A tryptophan on a strand of the target, an NlpC/P60 domain-containing protein from Alphaproteobacteria, is the landmark of the site considered here. The site also takes in the target's N-terminal tail, an adjoining helix and loop, and a largely hydrophobic strand.

Target sequence: MTQLPSWVAGYVGIPFRDLGRDRAGCDCWGLVRLVIVEQAGVQLPSLATCYASEANPAGVREAVETERRSGAWRRVNVGEEGPFDVVEMSGAARVAGSGWVFGPLHVGVVVTSGWLLHVERGTAAVLARYWEDQAIRRRVLGFWRYRRLAADAA

Starting minibinder, 90 residues: GLNIDLDSFKKSIKAEVKKPDGTTYVLFVPRDPDNPDLLRVNVVPKKKGLDAATKSYDTKDKDYKKEIDKLIKEAVKDDNYTVTVEEVVN

In silico complex, binder last:
């Protein structure tokens, strides 16, 4: 049992929408961005022009990898992650006619240490305990902190 | 207690859990059509200073409903809760 920020309840249940960026629907990045913009007051890029669809996993992988390498984020050591850090997660997706795509295919946001808020196709925004939920734990690739967030925390 | 039959819902549900003192929580139970036996149960308070809980359950376990009832009771710290389904989410 963990006390969470009271604002978390307002995000649980937001439906998945491909390229969605608001409360009517979010894809994985859309939810992360919505939370950080609304609750931390930090602007983040939409990335809606960086991938054509979450149904195109190679495009999603490239967008995640490109944003990670942009210099706007710093890696956070395991155990040092905190609110508004981004959880980078692995996935594997089959693409008709192209076989499998593997890599960083998913993201979520830390709401407090040990707790992930995320949304995936076919579901809606949900909390998970990323060290205790084996299906999530095995997917965690790392934690990333937006540099403007850290600079604003002075 | 858990006064709804989770087996009767094949889709995600969003519900309100209410304690006798009027304190309320969001109960969210997503269903993934591609993994229909996995329930990721979320119990999230609507006000600050209260505990949240989440746990995954397998509907093939004969005790999963009892375990969900236990999770809710532990989260709300009261055996006497009611559930009202607010939304069936696609």
């Amino acid at each position: 049992m963990t006390q969470l920020p009271s604002w978390v309840a307002g995000y649980v249940g937001i439906p998945f929408r491909d390229l969605g960026r608001d409360r009517a629907g979010c894809d994985c990045w859309g939810l992360v961005r919505l939370v950080i913009v609304e609750q931390a007051g930090v602007q983040l890029p939409s990335l809606a022009t960086c991938y054509a669809s979450e149904a195109n996993p190679a495009g999603v992988r490239e967008a995640v990898e490109t944003e990670r390498r942009s210099g706007a984020w710093r890696r956070v050591n395991v155990g040092e992650e905190g609110p508004f850090d981004v959880v980078e997660m692995s996935g594997a997706a089959r693409v008709a006619g192209s076989g499998w795509v593997f890599g960083p295919l998913h993201v979520g946001v830390v709401v407090t240490s040990g707790w992930l808020l995320h949304v995936e196709r076919g579901t809606a925004a949900v909390l998970a305990r990323y060290w205790e939920d084996q299906a999530i734990r095995r997917r965690v690739l790392g934690f990333w902190r937006y540099r403007r967030l850290a600079a604003d925390a002075a | 207690g858990l006064n709804i039959d989770l087996d009767s819902f094949k889709k995600s549900i969003k519900a309100e859990v209410k304690k006798p003192d009027g304190t309320t929580y969001v109960l969210f139970v997503p269903r993934d059509p591609d993994n229909p036996d996995l329930l990721r149960v979320n119990v999230v308070p609507k006000k600050k200073g209260l505990d949240a809980a989440t746990k995954s359950y397998d509907t093939k376990d004969k005790d999963y409903k009892k375990e969900i009832d236990k999770l809710i009771k532990e989260a709300v710290k009261d055996d006497n809760y009611t559930v009202t389904v607010e939304e069936v989410v696609n």

All structures and outcomes here are computed by structure prediction, not measured in an assay.

In the starting design, binder strand 4 lies against target W115 and the tail. Binder strand 3 meets target V8, A9 and L127, and strand 2 covers target V12, G13, A124 and V126. Every replacement is made in the binder, and each mutant is built on and compared with the running best, initially the starting design.

## Mutant 1: D32L

With D32L, the modelled interface deteriorates sharply. Binder D32 sits in a loop against target T123, whereas the leucine mutant cannot be placed on the target with confidence. The loop may need a small polar residue to hold its shape, but no reliable contacts are available to test this. D32 is kept.

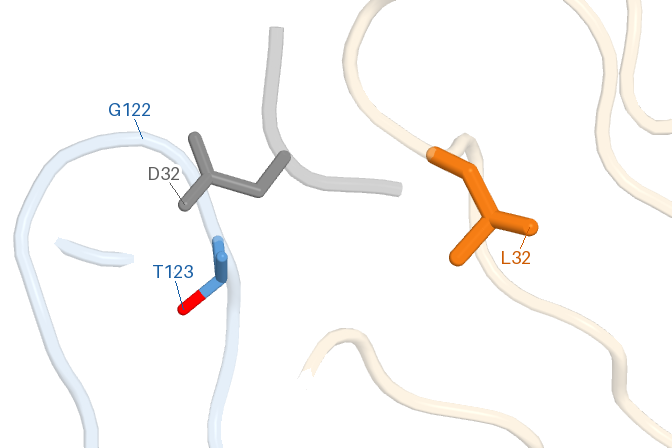
D32L laid onto the earlier design's pose, with the old side chain in gray, the new one in orange and target G122 and T123 in blue. Each close-up shows one of several predicted models, with close polar atoms joined by dashes; the description keeps to bonds found in a majority of the models.

## Mutant 2: D51N and A52L

The pair D51N and A52L is strongly disfavored by the calculation and is dropped. Binder D51, in a loop, rests against target M1 and T2. Binder A52, on strand 4, forms a backbone-to-backbone hydrogen bond with target T2 and fits against L4 and W115. The mutant has no dependable binding mode. Leucine may be too bulky to allow that backbone pairing, although its effect cannot be separated from that of D51N.

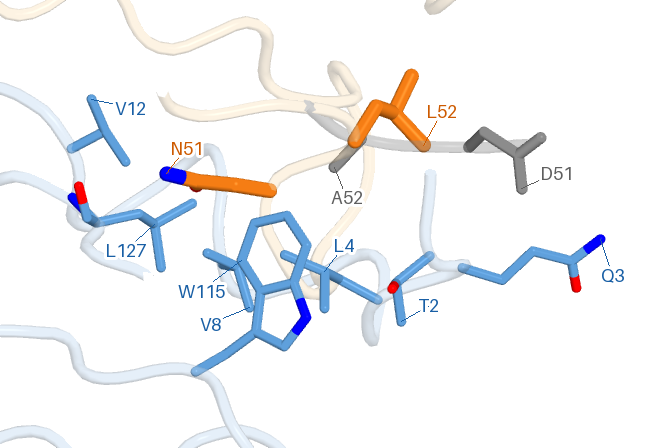
D51N and A52L laid onto the earlier design's pose, with target T2, Q3, L4, V8, V12, W115 and L127.

## Mutant 3: T54S

The T54S mutant is predicted to bind much more tightly. On binder strand 4, threonine contacts target W115, A128 and R129 and hydrogen-bonds to the backbone of L127. Serine keeps all of these except the A128 contact, while binder A52 loses touch with target W115. The contacts alone do not explain the gain; removing the methyl group may let the hydroxyl settle more comfortably in a tight space. This mutant becomes the running best.

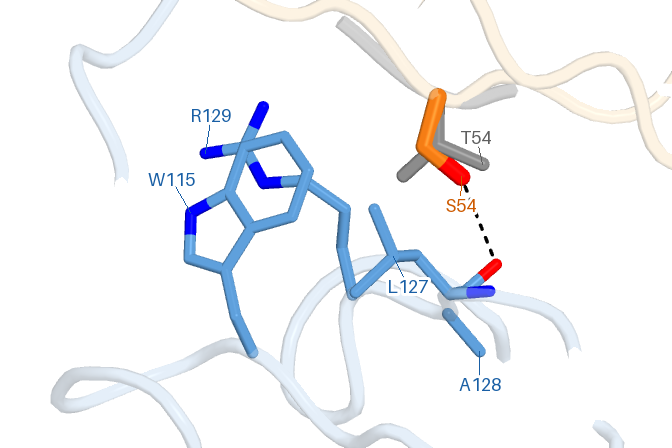
T54S with target W115, L127, A128 and R129.

## Mutant 4: F28Y and A75F

Combining F28Y with A75F gives a design that underperforms markedly in silico. Binder F28, on strand 2, covers target V12, G13, A124 and V126, and tyrosine loses A124. On binder helix 1, either side chain at position 75 meets target M1, but binder A53 no longer does. A hydroxyl may suit the nonpolar patch poorly, or the new phenylalanine may disturb the target's tail. Neither replacement is retained.

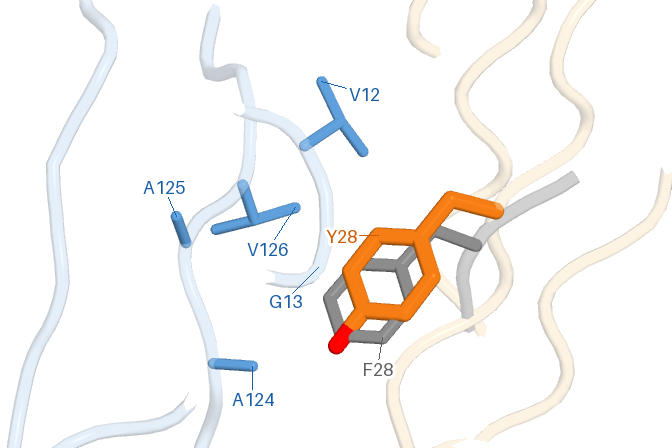
F28Y with target V12, G13, A124, A125 and V126.

## Mutant 5: L50Q

L50Q is predicted to weaken binding. The leucine, in a binder loop, only grazes target T2 and Q3, and glutamine is similarly marginal, brushing L4 as well. Such faint contacts do not account for the decline. L50 stays.

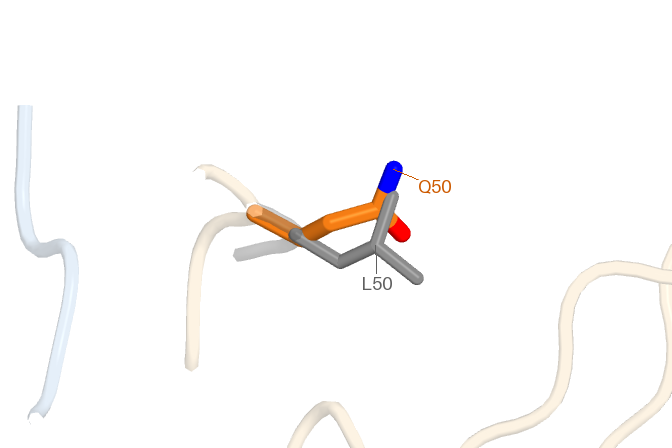
L50Q, with no target residue near enough to be drawn.

## Mutant 6: F28K and E87A

When F28K and E87A are introduced together, the modelled interface deteriorates severely, and both are discarded. Binder E87, on strand 5, has no persistent contact with the target, whereas binder F28 covers the patch around target V12 and V126. The mutant's position on the target is uncertain. Putting a charge in place of a ring on a nonpolar surface is the likelier cause, but the pair does not isolate it.

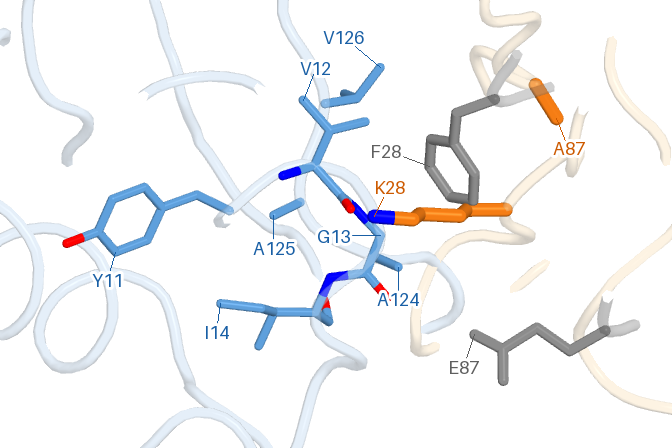
F28K and E87A laid onto the earlier design's pose, with target Y11, V12, G13, I14, A124, A125 and V126.

## Mutant 7: K48D

K48D is favored by the calculation. The lysine, in a binder loop, hardly engages target S6, whereas aspartate hydrogen-bonds to both its backbone and its side chain. Binder A52 also regains contact with target W115. Target S6 lies near the start of a helix, where a short carboxylate is well suited to accept hydrogen bonds, and this probably explains the gain. D48 joins S54 in the running best.

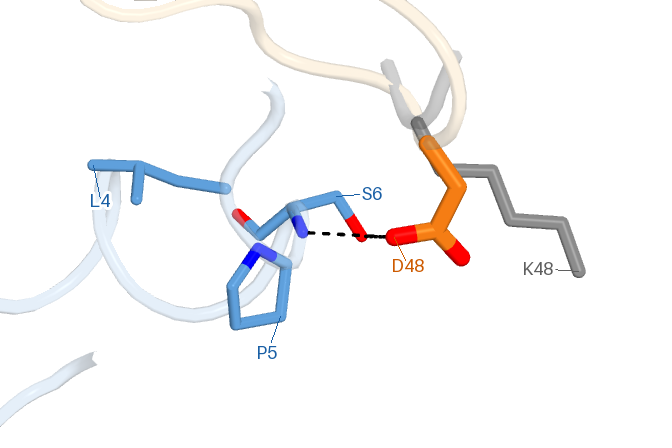
K48D with target L4, P5 and S6.

## Mutant 8: A52R

The design carrying A52R is predicted to bind far more weakly. Alanine tucks against target L4 and W115 while its backbone pairs with T2, but arginine yields no trustworthy arrangement of the two chains. Together with the earlier mutant containing A52L, this suggests that binder position 52 has little room for a large side chain. A52 is retained.

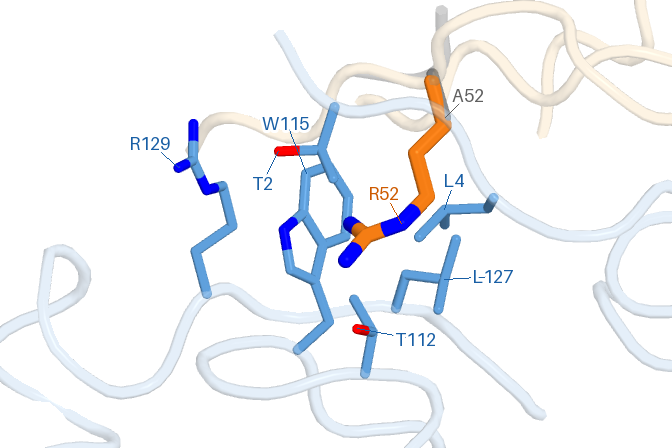
A52R laid onto the earlier design's pose, with target T2, L4, T112, W115, L127 and R129.

## Mutant 9: D51F and A53M

With D51F and A53M, the modelled interface improves. Phenylalanine in the binder loop keeps the contacts with target M1 and T2 and adds Q3. Methionine on strand 4 meets target M1, as alanine does. Elsewhere, binder P33 reaches target T123, while binder S54 and A75 lose their packing against target L127 and M1, respectively. The larger nonpolar side chains plausibly cover the tail more fully, though this mutant alone cannot apportion the credit. Both are carried forward.

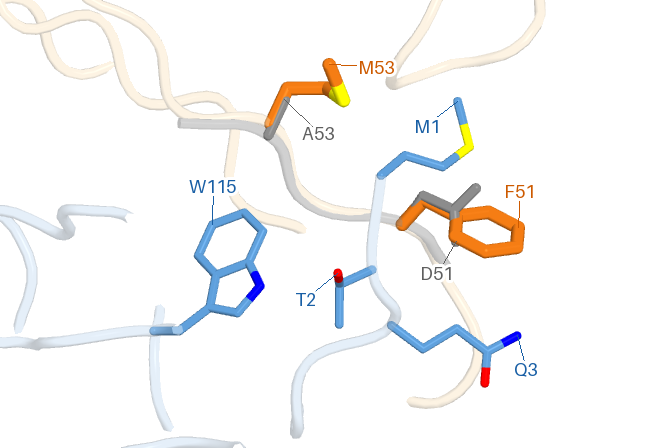
D51F and A53M with target M1, T2, Q3 and W115.

## Mutant 10: F28I and F51Q

Together, F28I and F51Q are predicted to weaken binding greatly. Isoleucine only skims target G13, A124 and A125, giving up the ring's contacts with V12 and V126. Glutamine keeps target M1 and T2 but loses Q3. Binder R40 also leaves target V126 and switches its salt bridge from target E120 to D133. Each replacement removes an aromatic face, so either could contribute, and neither is adopted.

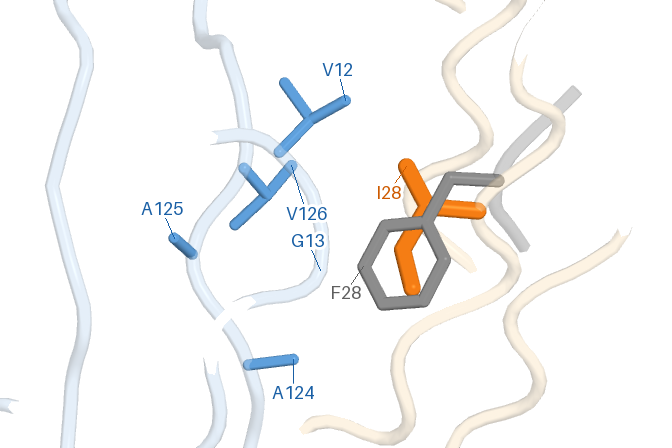
F28I with target V12, G13, A124, A125 and V126.

## Mutant 11: M53A

The reversion M53A underperforms in silico. Alanine still touches target M1, and binder A75 returns to it. However, binder P33 loses target T123, and binder R40 loses both its salt bridge with target E120 and its contact with V126. Because binder F51 is unchanged, this comparison shows that methionine contributes in its own right, perhaps by fitting more fully against the tail. M53 remains.

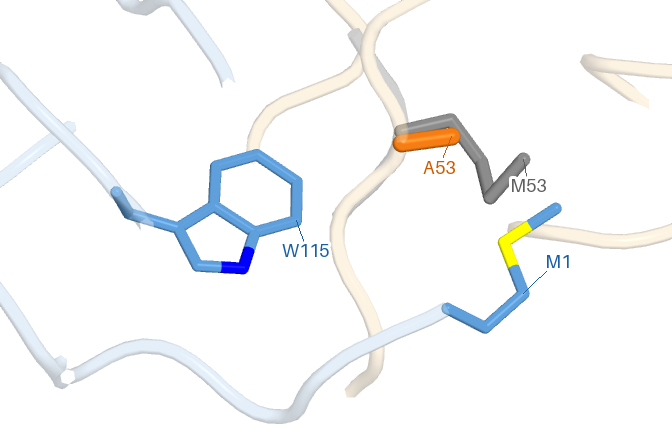
M53A with target M1 and W115.

## Mutant 12: K14M

The calculation strongly disfavors K14M. Lysine on binder strand 1 donates a hydrogen bond to the backbone of target V12. Methionine has a similar reach but no side-chain donor, and it only brushes target V12 and G13. Binder F28, P33 and R40 also lose their links to target V126, T123 and E120, respectively. The hydrogen bond may therefore help align the wider interface, and K14 is kept.

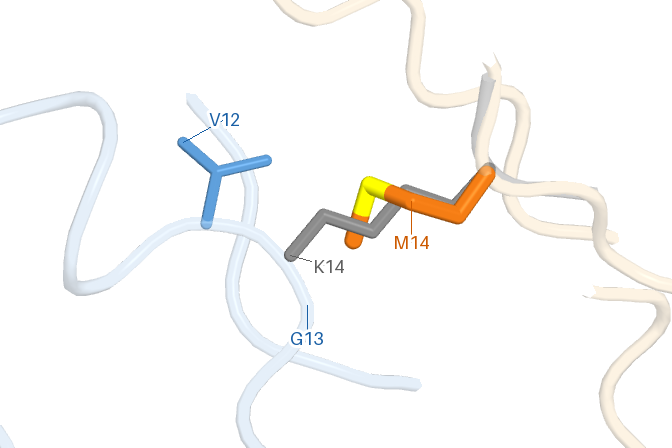
K14M with target V12 and G13.

## Mutant 13: D48H and K77G

A mutant bearing D48H and K77G is predicted to bind much more weakly and is set aside. In the running best, these binder loop residues hydrogen-bond to target S6 and lie against target M1, respectively. The mutant complex is too uncertain to assign contacts. Histidine may fail to reproduce the carboxylate's hydrogen bonds, and glycine offers no side chain for packing, so either loss could matter.

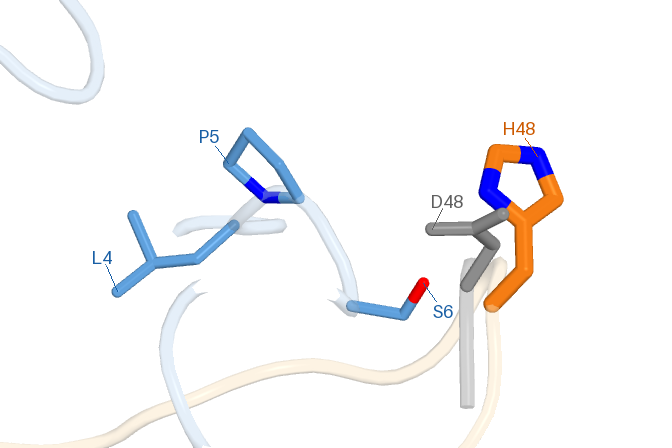
D48H with target L4, P5 and S6.

## Mutant 14: V29I

V29I causes the modelled interface to deteriorate substantially. Neither residue at this position on binder strand 2 makes lasting contact with the target, yet binder P33 loses target T123 and binder R40 loses its salt bridge with target E120. The effect appears indirect, possibly because the extra bulk shifts the binder's own packing. V29 stays.

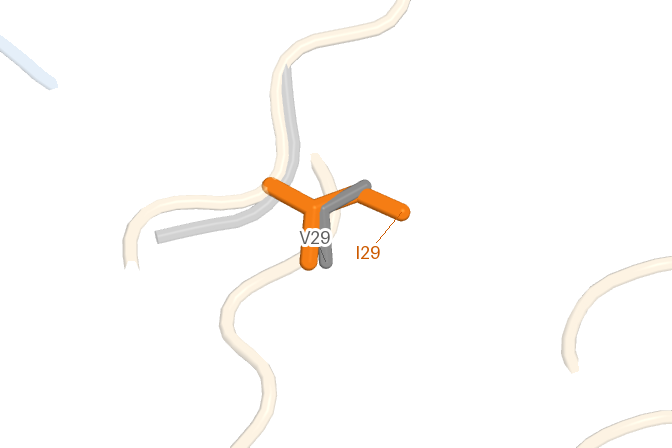
V29I, with no target residue within drawing range.

## Mutant 15: M53Y

In silico, the M53Y mutant underperforms by a wide margin. Tyrosine still meets target M1, and binder V89 gains a contact with target P15, but binder P33 and R40 again lose target T123 and E120. Since alanine also fares worse than methionine, this position seems to suit a side chain with reach and flexibility better than a very small one or a rigid ring. The running best keeps M53.

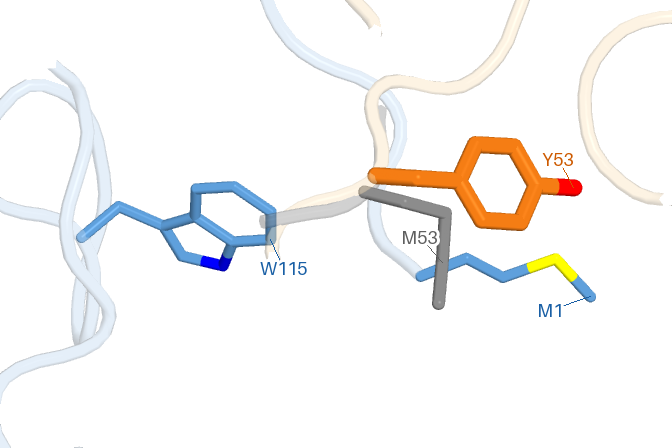
M53Y with target M1 and W115.

## Mutant 16: V44L

Binding is predicted to weaken sharply with V44L. Valine on binder strand 3 sits against target V8, A9 and L127, and leucine exchanges V8 for V12. Binder F28 loses target A124, and the salt bridge of binder R40 moves from target E120 to D133. Both side chains are hydrophobic, so shape is the probable issue, with the longer leucine nudging the sheet out of position. V44 is retained.

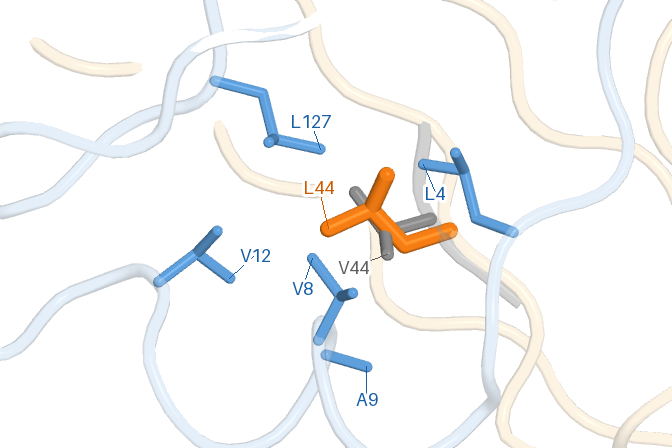
V44L with target L4, V8, A9, V12 and L127.

## Mutant 17: K47G and S54T

The combination of K47G and S54T is heavily disfavored by the calculation. Binder loop position 47 stays peripheral, with lysine grazing target S6 and glycine grazing L4 and S6. Threonine keeps target W115 but loses R129 and the hydrogen bond to the L127 backbone. Binder V44 gains target V12, while binder P33 loses target T123 and binder R40 loses target E120 and V126. The result agrees with the preference for serine in mutant 3, although a more flexible loop could also contribute. Neither replacement is kept.

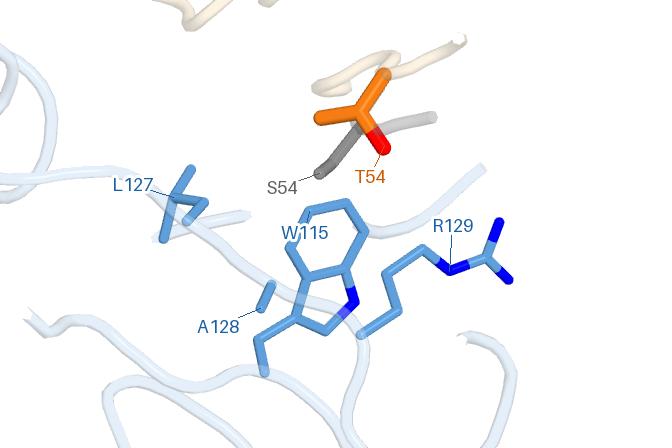
S54T with target W115, L127, A128 and R129.

## The overall best design

The best design is mutant 9, which carries K48D, D51F, A53M and T54S. It is predicted to bind far more tightly than the starting design, and its interface is modelled with confidence.

Final sequence: GLNIDLDSFKKSIKAEVKKPDGTTYVLFVPRDPDNPDLLRVNVVPKKDGLFAMSKSYDTKDKDYKKEIDKLIKEAVKDDNYTVTVEEVVN

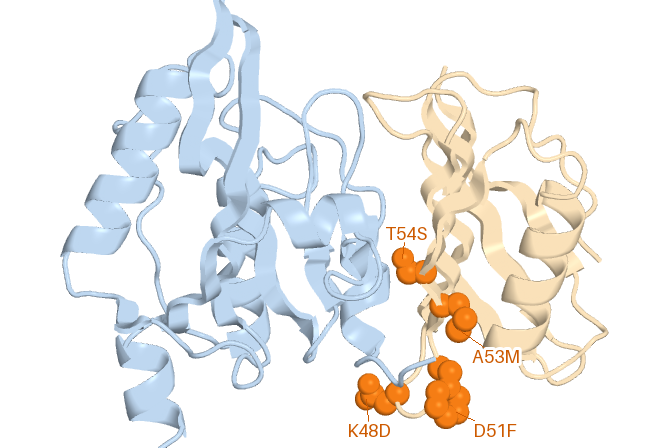
The whole final complex, with the target in pale blue, the binder in pale orange and the side chains that differ from the start as orange spheres.

## What the predictions favor

Beside target W115, the predictions favor small binder residues: alanine at 52, whose backbone pairs with target T2, and serine at 54, which hydrogen-bonds to the backbone of target L127. Along the target's tail they favor larger nonpolar side chains, with flexible methionine at 53 accompanied by phenylalanine at 51, whose separate contribution is untested.

The hydrophobic surface is best served by compact binder V44 against target V8, A9 and L127, and apparently by binder F28 over target V12 and V126, although F28 is only ever replaced alongside another residue. The favored polar anchors are a donor, binder K14, for the backbone of target V12, and a short acceptor, binder D48, for target S6. Binder N42 adds a hydrogen bond to the target L127 backbone, and binder R40 and P33 engage target E120 and T123, but these positions are not varied directly.

The calculations argue against bulk at binder position 52, threonine at 54, alanine or tyrosine at 53, leucine at 32 or 44, and loss of the donor at 14. They also favor leaving binder V29 and L50 in place, even though these residues have little or no contact with the target.